# Nanobody mutations against an Aliagarivorans cupin domain-containing protein

The target was a cupin domain-containing protein from Aliagarivorans, possibly a single domain of it.

Target sequence: MVKHILMRTTEQGSELLEQAVPKSEPIALPQANAEPAPLTGWSSRMVEDMGLSMLKLTITEDAAEFPIHSSDEPWLAYVVCGQGTLYSGSHQQDKGTGIEYQAGDYISFEANTPHGWLNRANYSEILFVKKSK

Starting nanobody, numbered sequentially: QVQLQESGGGLVQAGGSLRLSCAASERIGSNTFIGWFRQAPGREREFLAQIFIGISATYYAESVKDRTTISRDNAKNTVYLEMNNLNADDTGIYFCAAYRYPDADSDEPIIYWGQGTQVTVSS

Predicted structure:
């Protein structure tokens, strides 16, 4: 079980708190004429604390392409492991320049920047951080 | 149990715009998606747009992407759908839904549907 450990300052020194982090859940991506369905191979887990949100994407070998999408919030990402192609573009049929990413890379997303992903590894993890709302 | 209530439907002139609201009875969790769907008479329900609440990531059906915007107001627990340049084919019942897949080993979603709101585009 993944834990969220919180160290707090007290008048007497420090206090240890812990809580379980919910397990990763598949990302939903509906088809045009169907109810929501999971996007094969993509799942996420999020923790929020101290004015920050931290999201971990887990991507498996059979992952489908993550189509062009955007967020209205800026994000800073770190590629924990794996590799793939990050695409720019306004929508799926108009994909722009792709750039390869790999473990150890950092990626910054300005708000409202359309992008998509193609995983090229047997397993990838990407960590994202933003300010909490 | 979260309850969803759509509002903002009604009669709209062709070429006009709509703005629908999906109000949630309680705060929507960060792992939850809110989607907008519609169903025309005699047709299957179709997906329009969704937002992933925790990261405000938006995704649109290609058929409506160029005239549709999904957005939210965190303070009001409300998600909006705006659509421009309406035509008769846009007539139907519009639904919002809240959904997530809590178990990677199961295809069973947790999904809550709103009651729907009628939009009629006059010709």
């Amino acid at each position: 079980m993944v834990k969220h450990i919180l160290m707090r300052t007290t008048e007497q020194g420090s206090e240890l708190l812990e809580q379980a982090v919910p397990k990763s859940e598949p990302i939903a991506l509906p088809q045009a004429n169907a109810e929501p369905a999971p996007l094969t191979g993509w799942s996420s887990r999020m923790v929020e604390d101290m004015g920050l949100s931290m999201l971990k994407l887990t991507i498996t070998e059979d992952a489908a392409e993550f189509p062009i999408h955007s967020s209205d919030e800026p994000w800073l990402a770190y590629v924990v492991c794996g590799q793939g192609t990050l695409y720019s573009g306004s929508h799926q049929q108009d994909k722009g320049t792709g750039i390869e990413y790999q473990a150890g890379d950092y990626i910054s997303f300005e708000a409202n920047t359309p992008h998509g992903w193609l995983n090229r590894a047997n397993y990838s993890e990407i960590l994202f951080v933003k300010k909490s709302k | 149990q979260v309850q969803l209530q759509e509002s903002g439907g009604g009669l709209v002139q062709a070429g006009g715009s709509l703005r629908l609201s999906c109000a949630a009875s309680e705060r929507i969790g960060s792992n939850t998606f809110i989607g907008w769907f519609r169903q025309a008479p005699g047709r299957e329900r179709e997906f329009l747009a969704q937002i992933f609440i925790g990261i405000s990531a938006t995704y649109y059906a290609e058929s409506v992407k160029d005239r549709t915007t999904i957005s939210r107001d965190n303070a009001k627990n409300t998600v909006y759908l705006e659509m421009n340049n309406l035509n008769a084919d846009d007539t139907g019942i519009y639904f919002c839904a809240a959904y997530r897949y809590p178990d990677a080993d199961s295809d069973e979603p947790i999904i809550y549907w709103g009651q729907g709101t009628q939009v009629t585009v006059s010709s």

All structures here were computed, so every effect on binding is a prediction rather than a measurement.

## G to N at position 54, P to F at position 102

The binder's G54, in CDR2, grazed target M46 and K130, while P102, in CDR3, just reached target E25. The variant ranked lower than the starting design and was set aside. It could not be placed reliably on the target. Glycine and proline both shape the backbone, so replacing them may have distorted the loops.

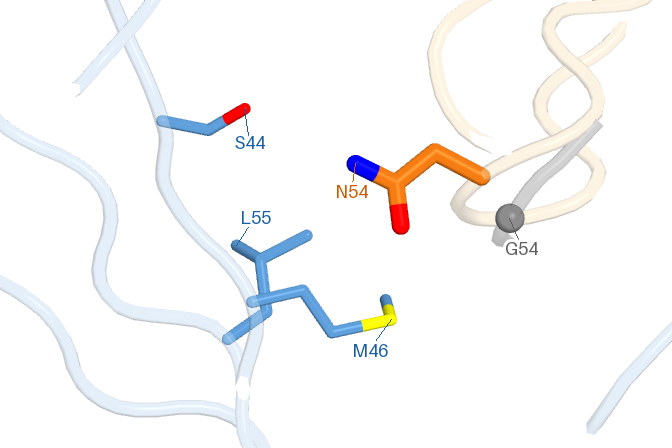
G to N at position 54 near target S44, M46 and L55, with the old side chain gray, the new one orange and target residues blue. Throughout, dashed lines are the polar contacts of just the one model drawn; only those that persist from model to model count as bonds in the text.

## Y to H at position 59, Y to D at position 99

In CDR2, Y59 rested against target L29 and P67; in CDR3, Y99 lay on target A28 and P36. Predicted affinity decreased sharply from the start, and no dependable binding mode emerged. Putting a short, charged aspartate against alanine and proline was a plausible cause, although the histidine may have contributed.

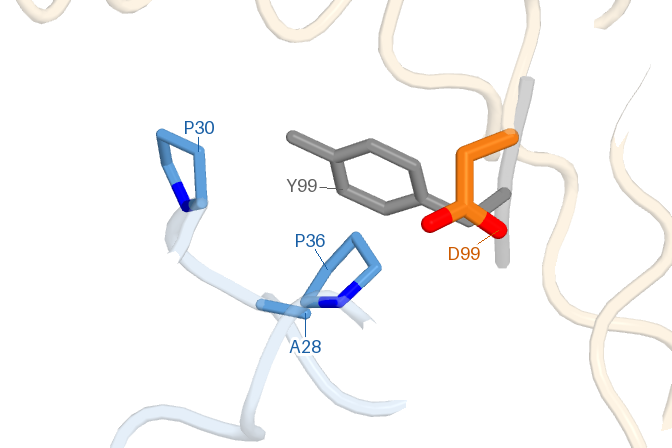
Y to D at position 99, with target A28, P30 and P36.

## T to R at position 58, Y to F at position 101

T58, in CDR2, shared a backbone hydrogen bond with target S70. Y101, in CDR3, sat among target P26, A28, A37 and P38 and hydrogen-bonded to the backbone of P36. The pair was predicted to improve binding and became the best design so far.

R58 kept the backbone bond, leaned on target D72 and hydrogen-bonded to target N112. F101 traded its hydrogen bond for packing against P36, and binder N31 gained a hydrogen bond to target E25. Arginine's reach may have suited the polar patch, and phenylalanine the proline-rich loop, but their effects could not be separated.

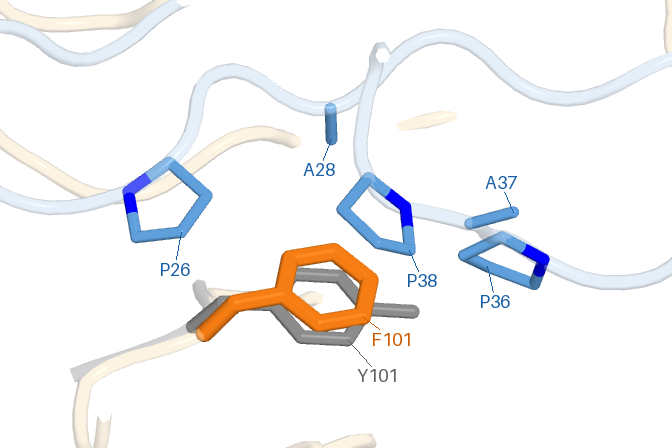
Y to F at position 101, among target P26, A28, P36, A37 and P38.

## Y to L at position 99, R to S at position 100

Binder Y99 now covered target A28, P30 and P36, and its CDR3 neighbor R100 formed a salt bridge with target E25. This variant ranked far lower than the best design so far, and its placement was uncertain. Serine could not supply the charge, and leucine may have matched the prolines less well than a flat ring.

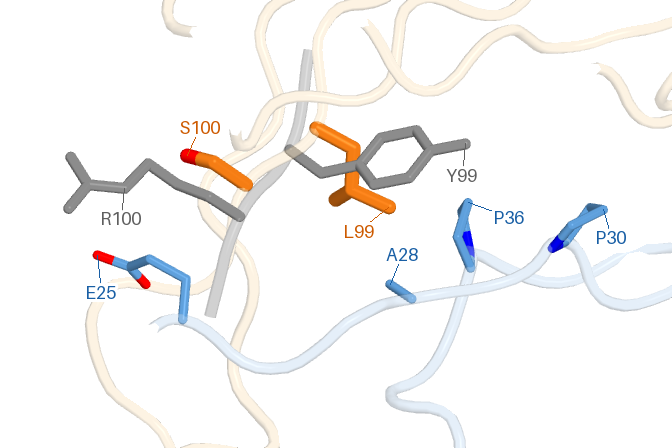
Y to L at position 99 and R to S at position 100, with target E25, A28, P30 and P36.

## N to D at position 31, F to L at position 52

N31, in CDR1, touched and hydrogen-bonded to target E25, while F52, in CDR2, only brushed target S44. The mutations were predicted to impair binding severely, leaving no trustworthy contacts to inspect. Aspartate may have repelled E25, or F52 may have mattered more than its light contact suggested.

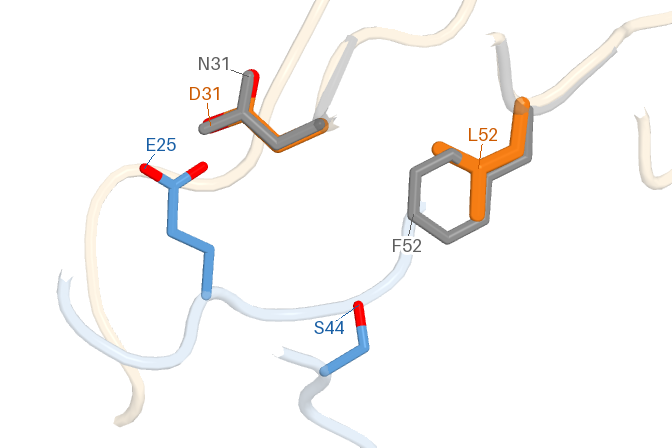
N to D at position 31 and F to L at position 52, overlaid on the earlier design's pose beside target E25 and S44.

## R to T at position 100, F to Y at position 101

Binder R100 paired with target E25, and F101 nestled among target P26, A28 and P36 to P38. Predicted affinity decreased steeply, with no convincing complex. Because the starting design had accommodated tyrosine at 101, the missing salt bridge was the likelier main cause.

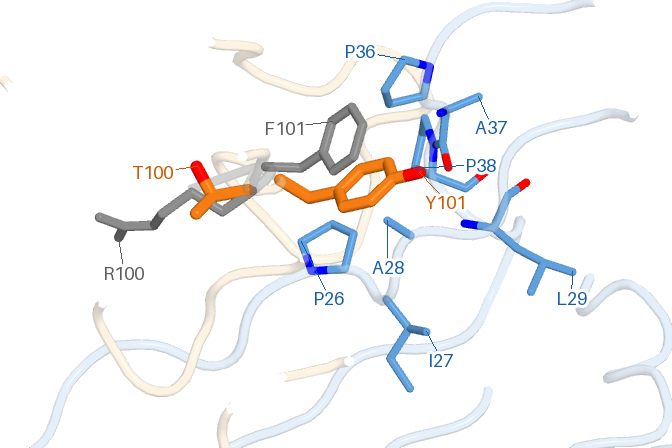
R to T at position 100 and F to Y at position 101, overlaid on the earlier design's pose with target P26 to L29 and P36 to P38.

## Y to F at position 99, F to N at position 101

Together these CDR3 rings covered target P26, A28, P30 and P36 to P38. The variant ranked far lower and had no well-defined position on the target. A small, polar asparagine probably fitted that nonpolar surface poorly, though a role for the Y99 hydroxyl could not be excluded.

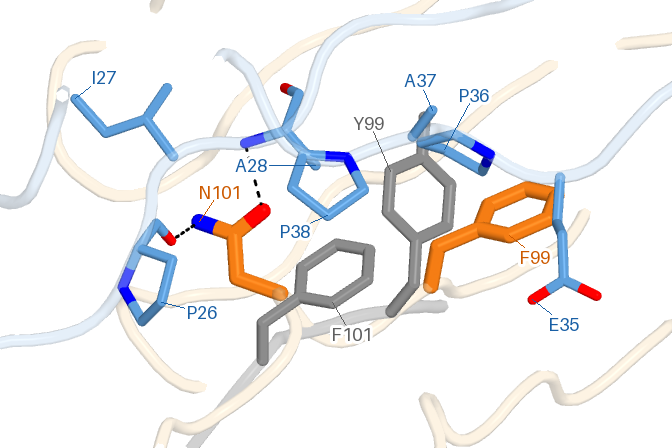
Y to F at position 99 and F to N at position 101, with target P26 to A28 and E35 to P38.

## Y to G at position 99, F to Y at position 101

Binder Y99 contacted target P30 and shared target A28 and P36 with F101. This pair was predicted to impair binding greatly, and the modeled complex was unreliable. Glycine removed the whole side chain and may also have loosened CDR3, probably a greater disturbance than the added hydroxyl at 101.

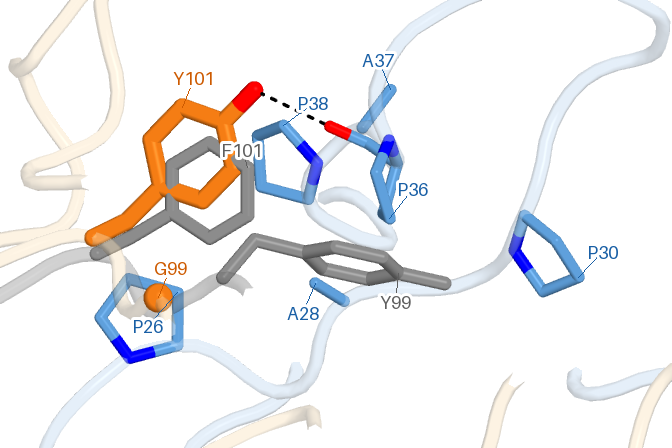
Y to G at position 99 and F to Y at position 101, with target P26, A28, P30 and P36 to P38.

## F to W at position 33, P to A at position 102

F33, in CDR1, pressed against target I27 and A28, while binder P102 skimmed target E25. The result was a large decrease in predicted affinity, without a credible docked structure. Tryptophan may have been too bulky, or alanine may have relaxed the backbone beside the CDR3 contacts.

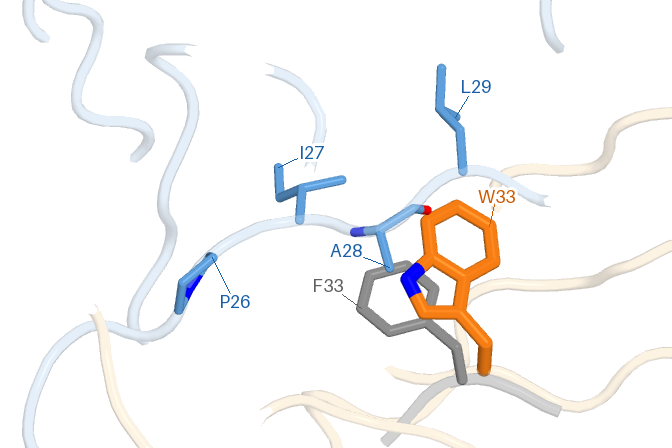
F to W at position 33, beside target P26, I27, A28 and L29.

## N to S at position 31, F to L at position 33

Within CDR1, N31 hydrogen-bonded to target E25 and F33 lay across target I27 and A28. The variant ranked far lower, and its contacts could not be assigned. Taken with the tryptophan result, this suggested a preference for phenylalanine's particular shape, although neither replacement was tried alone.

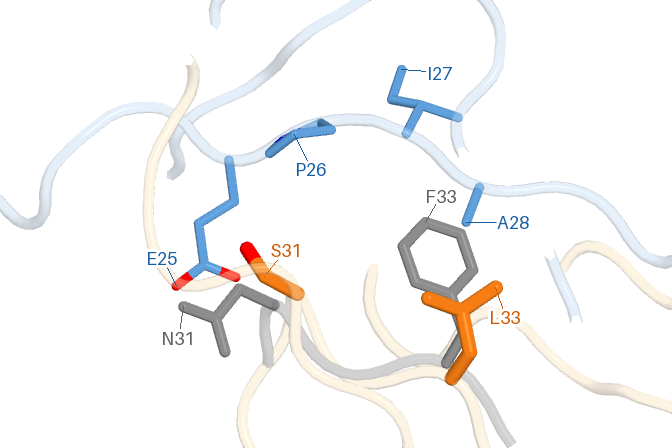
N to S at position 31 and F to L at position 33, with target E25 to A28.

## F to L at position 33, Q to T at position 50

Binder F33 met target I27 and A28, and Q50, in CDR2, hydrogen-bonded to the A28 backbone. Predicted affinity again decreased greatly, with no clear binding orientation. Threonine was probably too short to reach that backbone, compounding any packing lost with leucine.

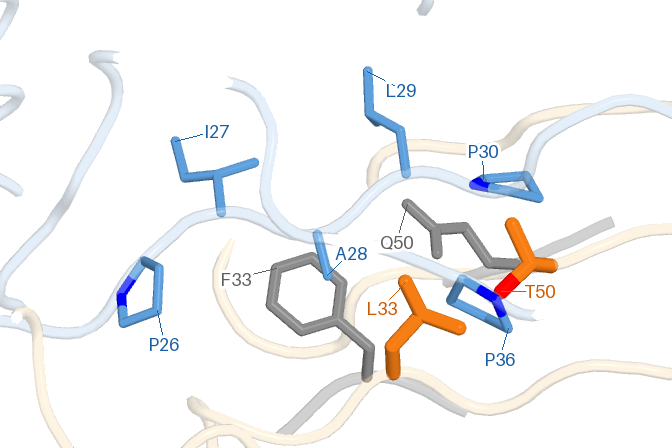
F to L at position 33 and Q to T at position 50, with target P26 to P30 and P36.

## N to S at position 31, S to G at position 56

Binder N31 hydrogen-bonded to target E25. S56, in CDR2, by now made only glancing contact with target S70 to E73 and K133. The variant ranked higher, and both mutations joined R58 and F101 in the best design so far.

S31 hardly reached E25, but G56 made a backbone-to-backbone hydrogen bond with target D72. Binder I55 gained a backbone hydrogen bond to target W75, and framework R72 formed salt bridges with target D72 and E73, while framework W113 left target P36. Glycine's flexibility may have let CDR2 settle closer to the acidic loop, though serine's share was unresolved.

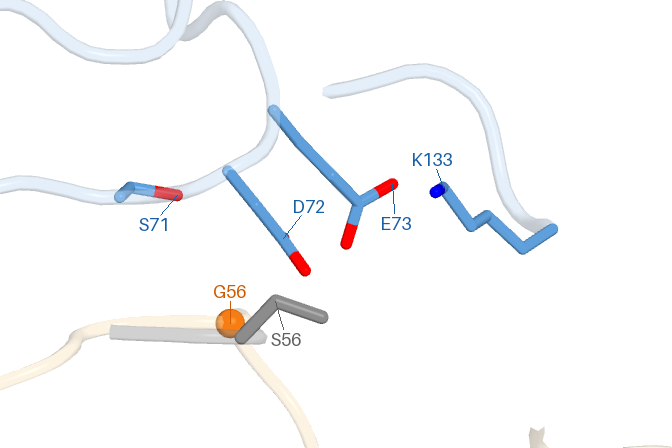
S to G at position 56, with target S71, D72, E73 and K133.

## S to N at position 31, R to I at position 58

Binder S31 lightly touched target E25, while R58 hydrogen-bonded to target S70 and N112 and rested on D72. Predicted affinity was essentially unchanged, so the best design so far stood.

N31 regained its bond to E25, binder W113 returned to target P36, and I58 kept only the backbone bond to S70. Gains and losses may have cancelled, or the backbone pairing at 58 may have mattered more than the side chain.

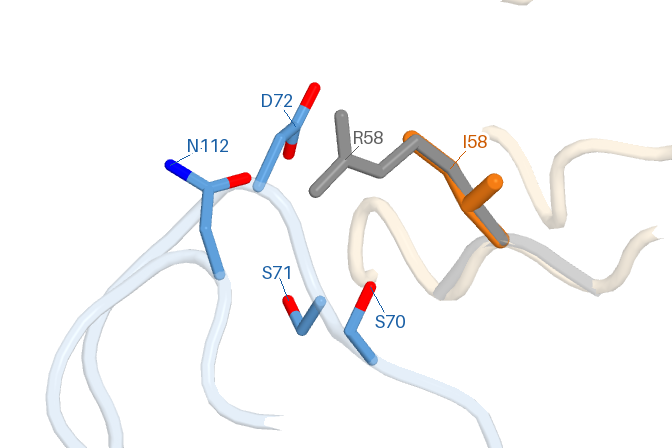
R to I at position 58, with target S70, S71, D72 and N112.

## S to L at position 30, Y to N at position 59

S30, in CDR1, grazed target M46, and binder Y59 lay against target L29 and P67. The variant ranked about level with the best design so far and was not kept.

L30 packed against target M46 and E48, N59 retained only L29, and binder F52 lost a contact with target I27. New packing may have offset those losses. Either way, a ring at 59 appeared dispensable in this setting.

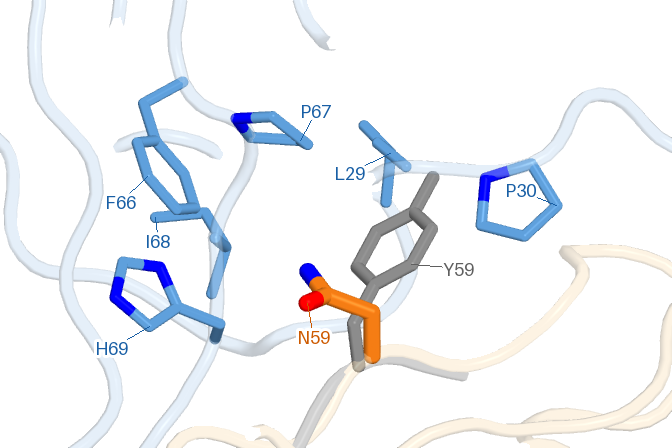
Y to N at position 59, with target L29, P30 and F66 to H69.

## F to Y at position 52, F to Y at position 101

Binder F52 rested on target I27, and F101 on target P26, A28 and P36 to P38. Adding the two hydroxyls was predicted to impair binding, and neither was retained.

Y52 exchanged its packing for a hydrogen bond to target S44. Y101 bonded to the backbone of target P36 and A37 but stopped packing against P36, and binder A104 lost target P26. The new hydrogen bonds may not have repaid the lost packing and the cost of stripping water from the hydroxyls.

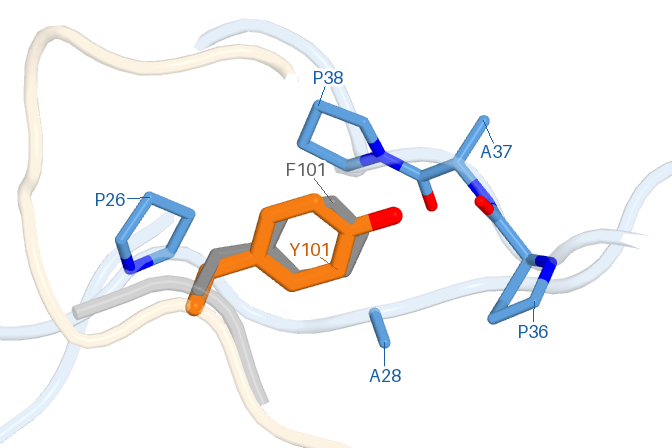
F to Y at position 101, with target P26, A28, P36, A37 and P38.

## The final design and what the target favors

The best design overall carried N to S at position 31, S to G at position 56, T to R at position 58 and Y to F at position 101. It ranked far higher than the start, with moderate confidence in its predicted interface.

Final sequence: QVQLQESGGGLVQAGGSLRLSCAASERIGSSTFIGWFRQAPGREREFLAQIFIGIGARYYAESVKDRTTISRDNAKNTVYLEMNNLNADDTGIYFCAAYRFPDADSDEPIIYWGQGTQVTVSS

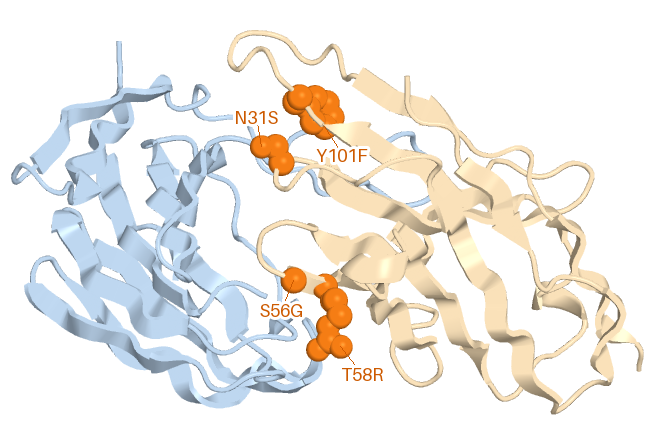
The final complex, with the target pale blue, the binder pale orange and side chains that differ from the start as orange spheres.

The predictions favored aromatic rings against the target's proline-rich loop from P26 to P38, supplied by binder F33, F52, Y99 and F101. Beside them, they favored a positive charge at binder position 100 for target E25 and a long polar side chain at 50 for the target's A28 backbone. Along target S70 to W75, they favored backbone hydrogen bonds from CDR2, with a hydrophobic residue at 55, glycine at 56 and framework R72 meeting the acidic residues.

Binder positions 30, 31, 58 and 59 accepted some variation. Since mutations always came in pairs, individual preferences remained inferences, but the predictions argued against an acid at 31, resizing the ring at 33, removing the ring at 99, neutralizing 100, or adding polarity at 52 and 101.